Target, urease subunit gamma: MELTPREKDKLLLFTAALVAERRLARGLKLNYPESVALISAFIMEGARDGKSVASLMEEGRHVLTREQVMEGVPEMIPDIQVEATFPDGSKLVTVHNPII

Starting binder, a nanobody numbered sequentially along its chain: QVQLQESGGGLVQPGGSLRLSCAASGRSSVLYVDGWFRQAPGKGREFVASIGNLLGSTDYTDSVKGRFTISRDNAKNTMYLQMNNLKPEDTATYYCARGDGGRPQSLAEGYDHWGQGTQVTVSS

Predicted starting complex, target first:
Amino acid sequence: MELTPREKDKLLLFTAALVAERRLARGLKLNYPESVALISAFIMEGARDGKSVASLMEEGRHVLTREQVMEGVPEMIPDIQVEATFPDGSKLVTVHNPII
Amino acid sequence: QVQLQESGGGLVQPGGSLRLSCAASGRSSVLYVDGWFRQAPGKGREFVASIGNLLGSTDYTDSVKGRFTISRDNAKNTMYLQMNNLKPEDTATYYCARGDGGRPQSLAEGYDHWGQGTQVTVSS
Repeated sequence: MELTPREKDKLLLFTAALVAERRLARGLKLNYPESVALISAFIMEGARDGKSVASLMEEGRHVLTREQVMEGVPEMIPDIQVEATFPDGSKLVTVHNPII
Repeated sequence: QVQLQESGGGLVQPGGSLRLSCAASGRSSVLYVDGWFRQAPGKGREFVASIGNLLGSTDYTDSVKGRFTISRDNAKNTMYLQMNNLKPEDTATYYCARGDGGRPQSLAEGYDHWGQGTQVTVSS
């Protein structure tokens, strides 16, 4: 199967997000890469579902709480920027301060 | 608040199959996990299976692996438990539940909302 570099990056992100989702379900606090992957996957999946950019920017700040992540992780992530595929095309979504 | 309603229980012979449904309504958090628990008479609630809402990651108790499959339909806000090769020891009241994560979800304490339960009876 031949995938572009961008398609490969998205598959790796999705895989990391699956690991993060399972770890959170085990009661583990997420580290930095796990937190980024899970929030980014939320943005990408919401775009495919047809949510607006405005909705994703707001909801993306409510995916993870400080109690769900390791100490220091919220401050390591001032924003998350994801190019996401919407039904009407690709758009850039930026979520500021995603872990309040 | 979230309201959960199970359906699909019934009486079945050993080796048979049933599909349980759990319809959810009301407002949920952005990230949550749905689970199935069961309770036989005189026992506590036992974890059966769970599924995450975002990516569909699953977990099962050992005694049902390979026989039960949990799934979700996000558009209908409904989860399912397909139960194959049913055994008499699967007889119980089955409950669906929803929790927001960050606590172990193989334990009842990890869930904040519960359905009323549906009876599954496996006998000859």

The site was mostly helical. The binder's CDR2 lay against the target's Phe14, Ala17, Leu18, Leu38 and Phe42 and hydrogen-bonded to Glu21 and Arg22. CDR1 met target Phe42, His62 and Val63, while CDR3 reached Ala25, Arg26, Gly27 and Gln68. All structures and binding outcomes here were computed, and none was measured.

## Round 1

Swapping the binder's Leu54 to Ile and Asp100 to Ser was predicted to be neutral, and the starting design remained the running best. In CDR2, Ile54 kept leucine's contacts with target Glu21, Leu38 and Phe42 and added Ala41. In CDR3, Ser100 kept the backbone hydrogen bond to target Gln68, which needs no particular side chain.

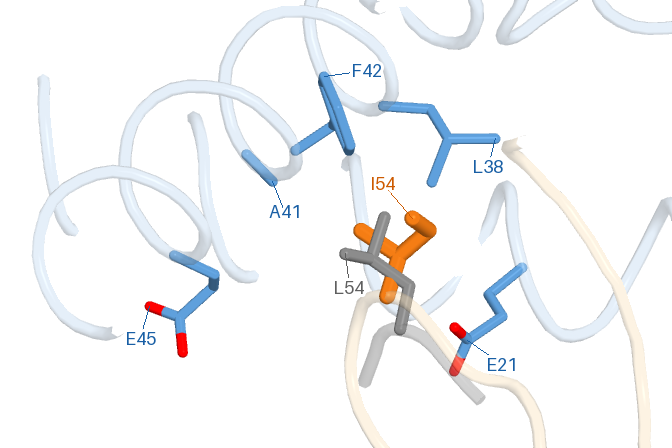
Leu54 to Ile beside target Glu21, Leu38, Ala41 and Phe42, with the old side chain gray, the new one orange and target residues blue. Throughout, dashed lines are the polar contacts of just the one model drawn; only those that persist from model to model count as bonds in the text.

## Round 2

The variant with binder Leu55 to Ile and Gly102 to Ala was predicted to associate far less readily than the running best. Leu55 had nestled among target Phe14, Ala17, Leu18 and Glu21, while Gly102 only grazed the target. The variant could not be placed reliably, and either swap could have been responsible.

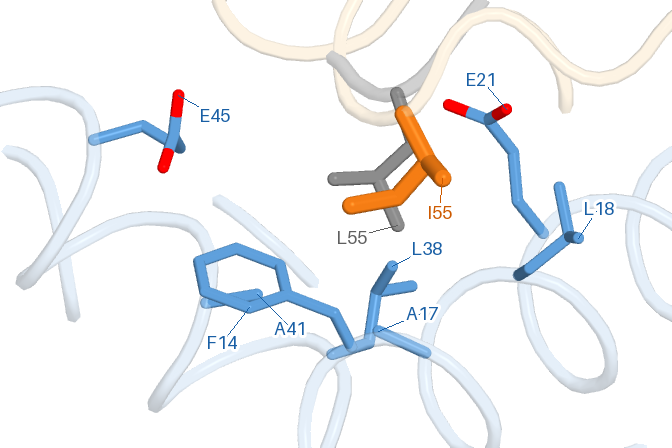
Leu55 to Ile near target Phe14, Ala17, Leu18 and Glu21.

## Round 3

With binder Gly101 to Leu, predicted binding weakened. Glycine had only brushed target Gln68, whereas leucine bonded to it through the backbone and leaned on Leu24. Elsewhere, binder Leu31 gained target Leu38, but Leu54 lost it and Pro104 lost target Arg26, so the added bulk may have unsettled the other contacts.

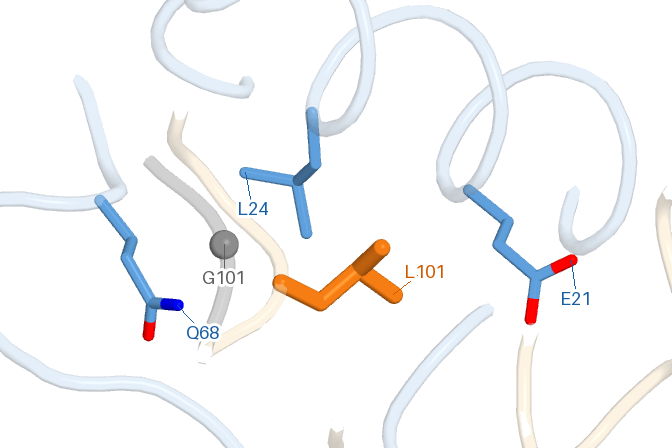
Gly101 to Leu near target Glu21, Leu24 and Gln68.

## Round 4

Binder Leu55 to Trp came out as a large loss for predicted binding, with no credible complex. Tryptophan is hydrophobic too, but its rigid double ring was probably too big for the space by target Ala17 and Leu18.

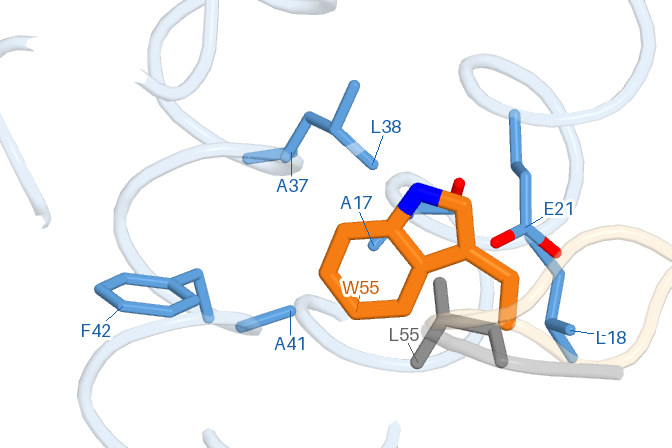
Leu55 to Trp, laid onto the earlier design's pose, near target Ala17, Leu18, Glu21 and Leu38.

## Round 5

With Asn53 to Ser and Leu55 to Ile in place, the binder was predicted to fall far short of the running best. Its position on the target became uncertain. Asn53 had made only glancing contact with target Glu21, so suspicion fell on Ile55, shared with round 2.

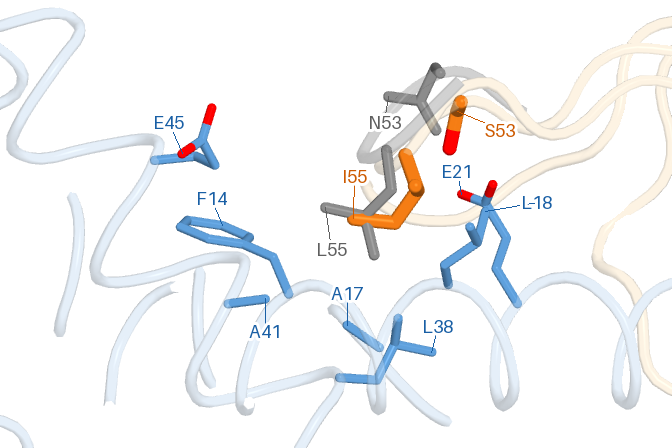
Leu55 to Ile and Asn53 to Ser, with target Phe14, Ala17, Leu18 and Glu21.

## Round 6

For binder Val30 to Ile with Gly52 to Thr, predicted binding improved, and the pair became the running best. In CDR1, the longer Ile30 kept target Phe42, His62 and Val63 and also reached Glu59. Gly52 had scarcely met target Glu21, but Thr52 rested against it and formed a hydrogen bond, as suits a hydroxyl beside a carboxylate. Target Leu38 traded binder Leu54 for Leu31. Either swap could have supplied the gain.

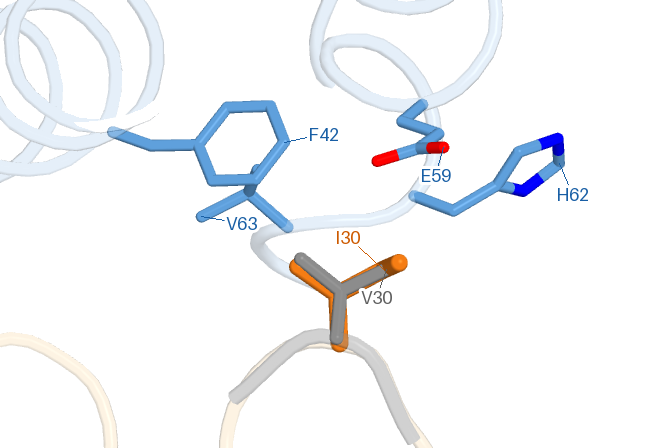
Val30 to Ile near target Phe42, Glu59, His62 and Val63.

## Round 7

Binder Gly56 to Lys with Gly101 to Leu was a predicted improvement, and both were carried forward. Lys56, like glycine, only skimmed target Glu21, though its positive charge might suit that acidic neighbor. Leu101 turned faint contacts into packing against target Leu24 and Ala25 and a backbone hydrogen bond to Gln68. The same leucine had hurt in round 3, so the difference presumably came from Lys56 or the round 6 swaps.

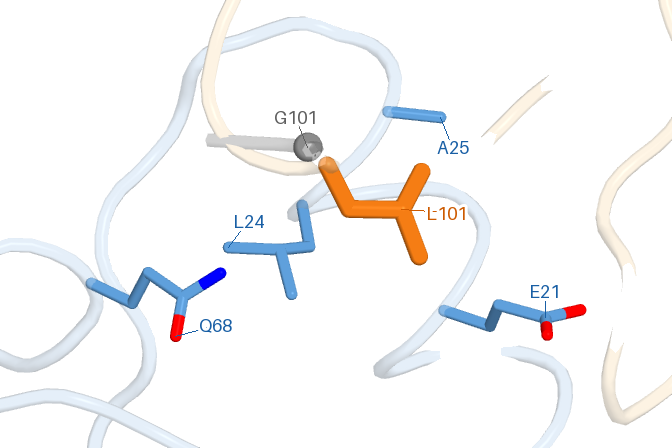
Gly101 to Leu near target Glu21, Leu24, Ala25 and Gln68.

## Round 8

The binder carrying Leu55 to Ile and Arg103 to Met was expected to associate much less readily than the running best. No dependable binding position emerged. Arg103 had sat at the fringe of target Leu24, Ala25 and Gly27. Ile55 had now fared badly with three different partners, suggesting that branching next to the backbone fits this spot poorly, although it was never tried alone.

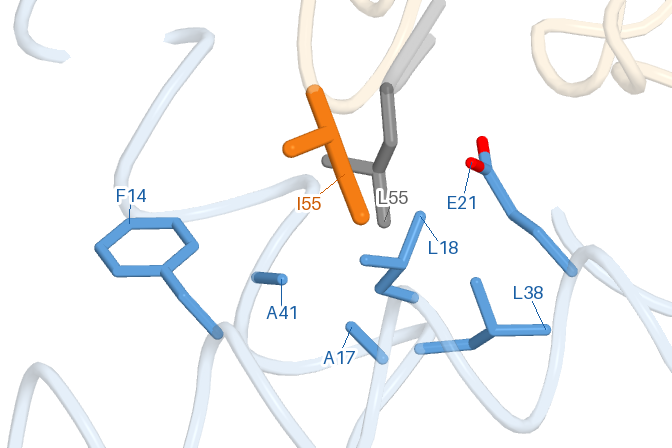
Leu55 to Ile beside target Phe14, Ala17, Leu18 and Glu21.

## Round 9

With binder Pro104 to Thr, modelled binding weakened. Proline's ring had rested on target Arg26 and Gly27, and threonine exchanged that for a hydrogen bond to the Arg26 backbone. The new bond apparently did not make up for what was lost.

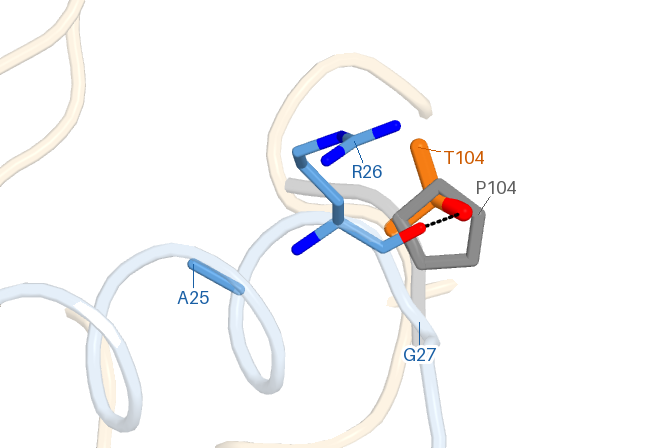
Pro104 to Thr near target Ala25, Arg26 and Gly27.

## Round 10

Binder Leu55 to Val with Leu101 to Ala amounted to a large predicted loss, leaving no trustworthy complex. Both swaps shortened hydrophobic side chains, one facing target Phe14 and Leu18, the other Leu24 and Ala25. Valine also branches early, like isoleucine, but the two effects could not be separated.

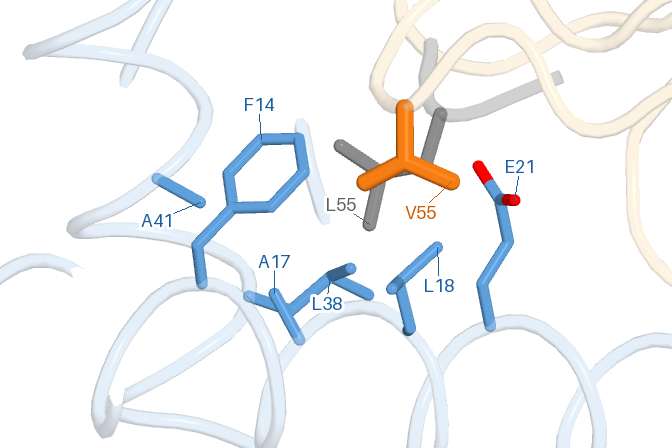
Leu55 to Val near target Phe14, Ala17, Leu18 and Glu21.

## Round 11

With Leu101 to Ser and Gly102 to Leu in place, the binder was predicted to do far worse than the running best. The model could not settle on a complex. Serine removed the nonpolar bulk facing target Leu24 and Ala25. Gly102 had bonded backbone to backbone with Leu24, a close approach that a large side chain might obstruct.

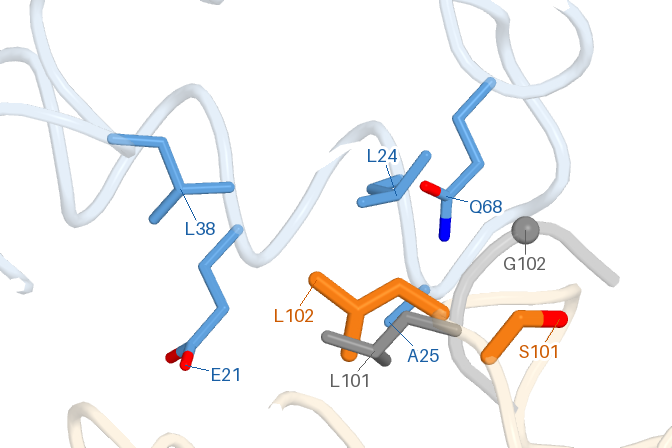
Gly102 to Leu and Leu101 to Ser, laid onto the earlier design's pose, near target Leu24, Ala25 and Gln68.

## Round 12

For binder Gln105 to Ala, computed binding improved, giving a new running best. Alanine kept both the packing against target Ala25 and the hydrogen bond between their backbones. Glutamine's long polar side chain was apparently dispensable, but the unchanged contacts did not explain the gain.

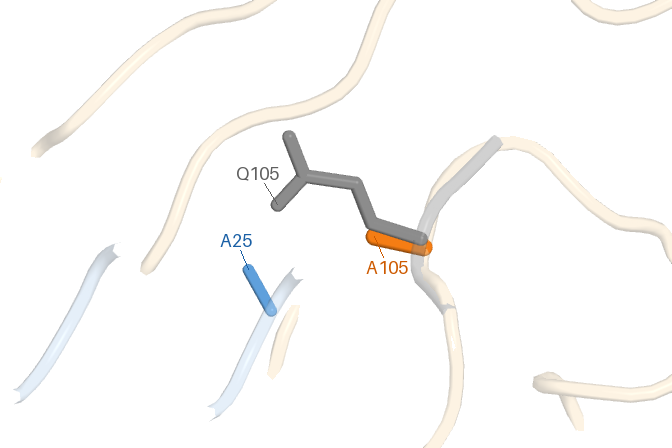
Gln105 to Ala beside target Ala25.

## Round 13

Binder Ser57 to Gly with Leu101 to Glu was a large predicted setback, with no reliable placement. Ser57 had hydrogen-bonded to target Glu21, and glycine lacks its hydroxyl. Glu101 put a charge where leucine had covered the nonpolar target Leu24 and Ala25. Either change could have been costly.

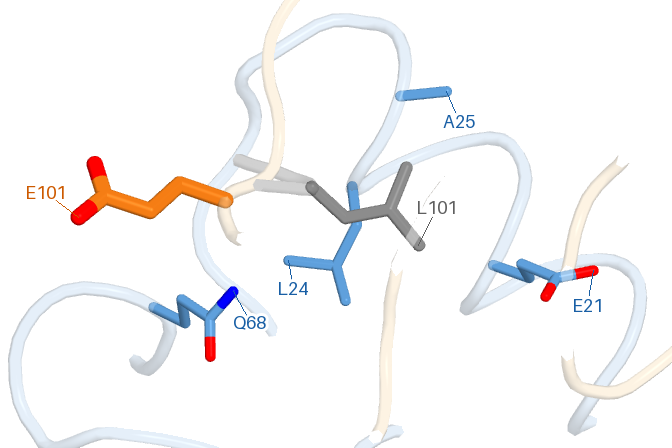
Leu101 to Glu near target Glu21, Leu24, Ala25 and Gln68.

## Round 14

The binder with Leu55 to Asp was predicted to associate far less readily than the running best, and its pose was left in doubt. Aspartate branches where leucine does, but brings a negative charge to a hydrophobic patch beside target Glu21. Taken with the other replacements, this suggested that the spot needs leucine's size, shape and nonpolar character together.

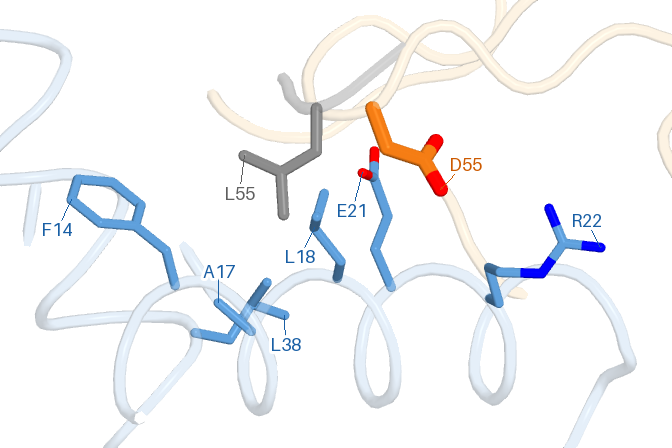
Leu55 to Asp near target Phe14, Ala17, Leu18 and Glu21.

## Round 15

With binder Pro104 to Lys, predicted binding held steady, and proline was retained. Lysine only brushed target Ala25, Arg26 and Gly27, so proline's closer fit was apparently not essential. The contacts did not explain why lysine was tolerated when threonine was not.

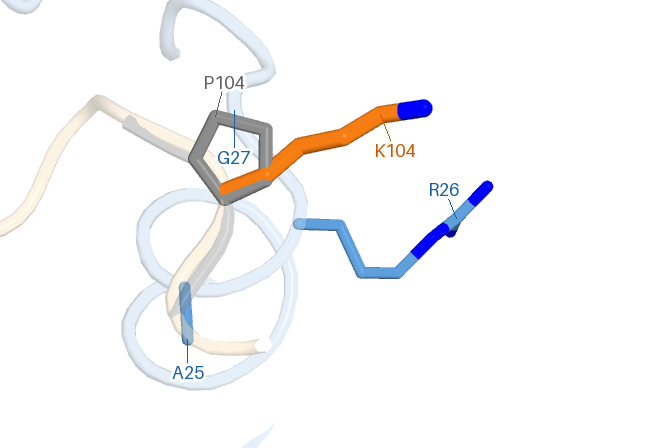
Pro104 to Lys near target Ala25, Arg26 and Gly27.

## Round 16

Binder Leu31 to Ile with Leu54 to Phe was a gain for predicted binding, and both were kept. Ile31 held on to target Val63 but gave up Leu38. Leu54 had by then been resting on target Phe42 and Glu45, and Phe54 covered those along with Leu38 and Ala41. A broad aromatic ring plausibly suits this largely nonpolar helix face, though neither swap was tested alone.

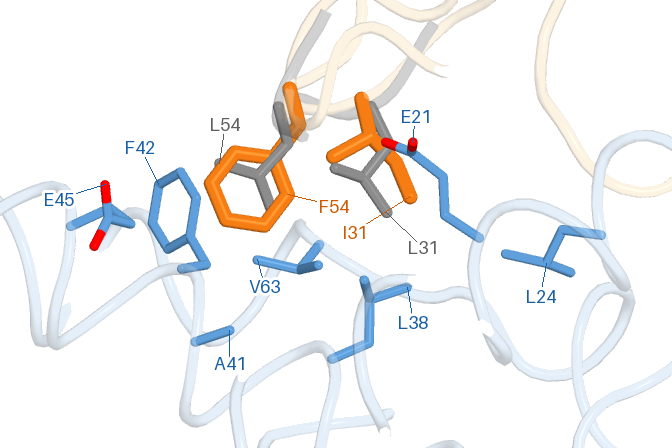
Leu54 to Phe and Leu31 to Ile near target Leu38, Ala41, Phe42, Glu45 and Val63.

## The overall best

The round 16 design was the overall best, predicted to bind far better than the start, with a confidently modelled interface. It carried Ile30, Ile31, Thr52, Phe54, Lys56, Leu101 and Ala105.

Final sequence: QVQLQESGGGLVQPGGSLRLSCAASGRSSIIYVDGWFRQAPGKGREFVASITNFLKSTDYTDSVKGRFTISRDNAKNTMYLQMNNLKPEDTATYYCARGDLGRPASLAEGYDHWGQGTQVTVSS

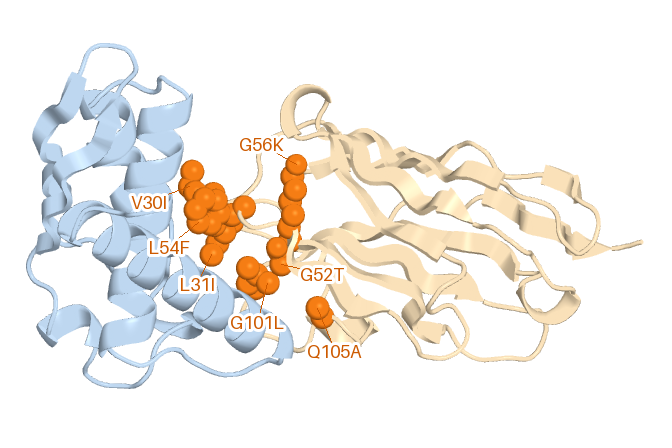
The whole final complex, with the target pale blue, the binder pale orange and side chains that differ from the start as orange spheres.

## What the target wants

The predictions favored leucine at binder position 55, against target Phe14, Ala17 and Leu18. Around it, they favored designs with hydroxyls at 52 and 57 for target Glu21, an aromatic ring at 54 over Leu38 to Glu45, and isoleucines at 30 and 31 by Val63. Most of these preferences rested on paired swaps.

In CDR3, they favored backbone hydrogen bonds to target Leu24, Ala25 and Gln68, with glycine at 102, alanine at 105 and proline or lysine at 104. Leucine at 101 was favored only alongside the CDR1 and CDR2 changes.

The predictions argued against every replacement tried for Leu55, and against threonine at 104. Less certainly, they also disfavored making Leu101 small or polar once it was in place, enlarging Gly102, or removing the Ser57 hydroxyl.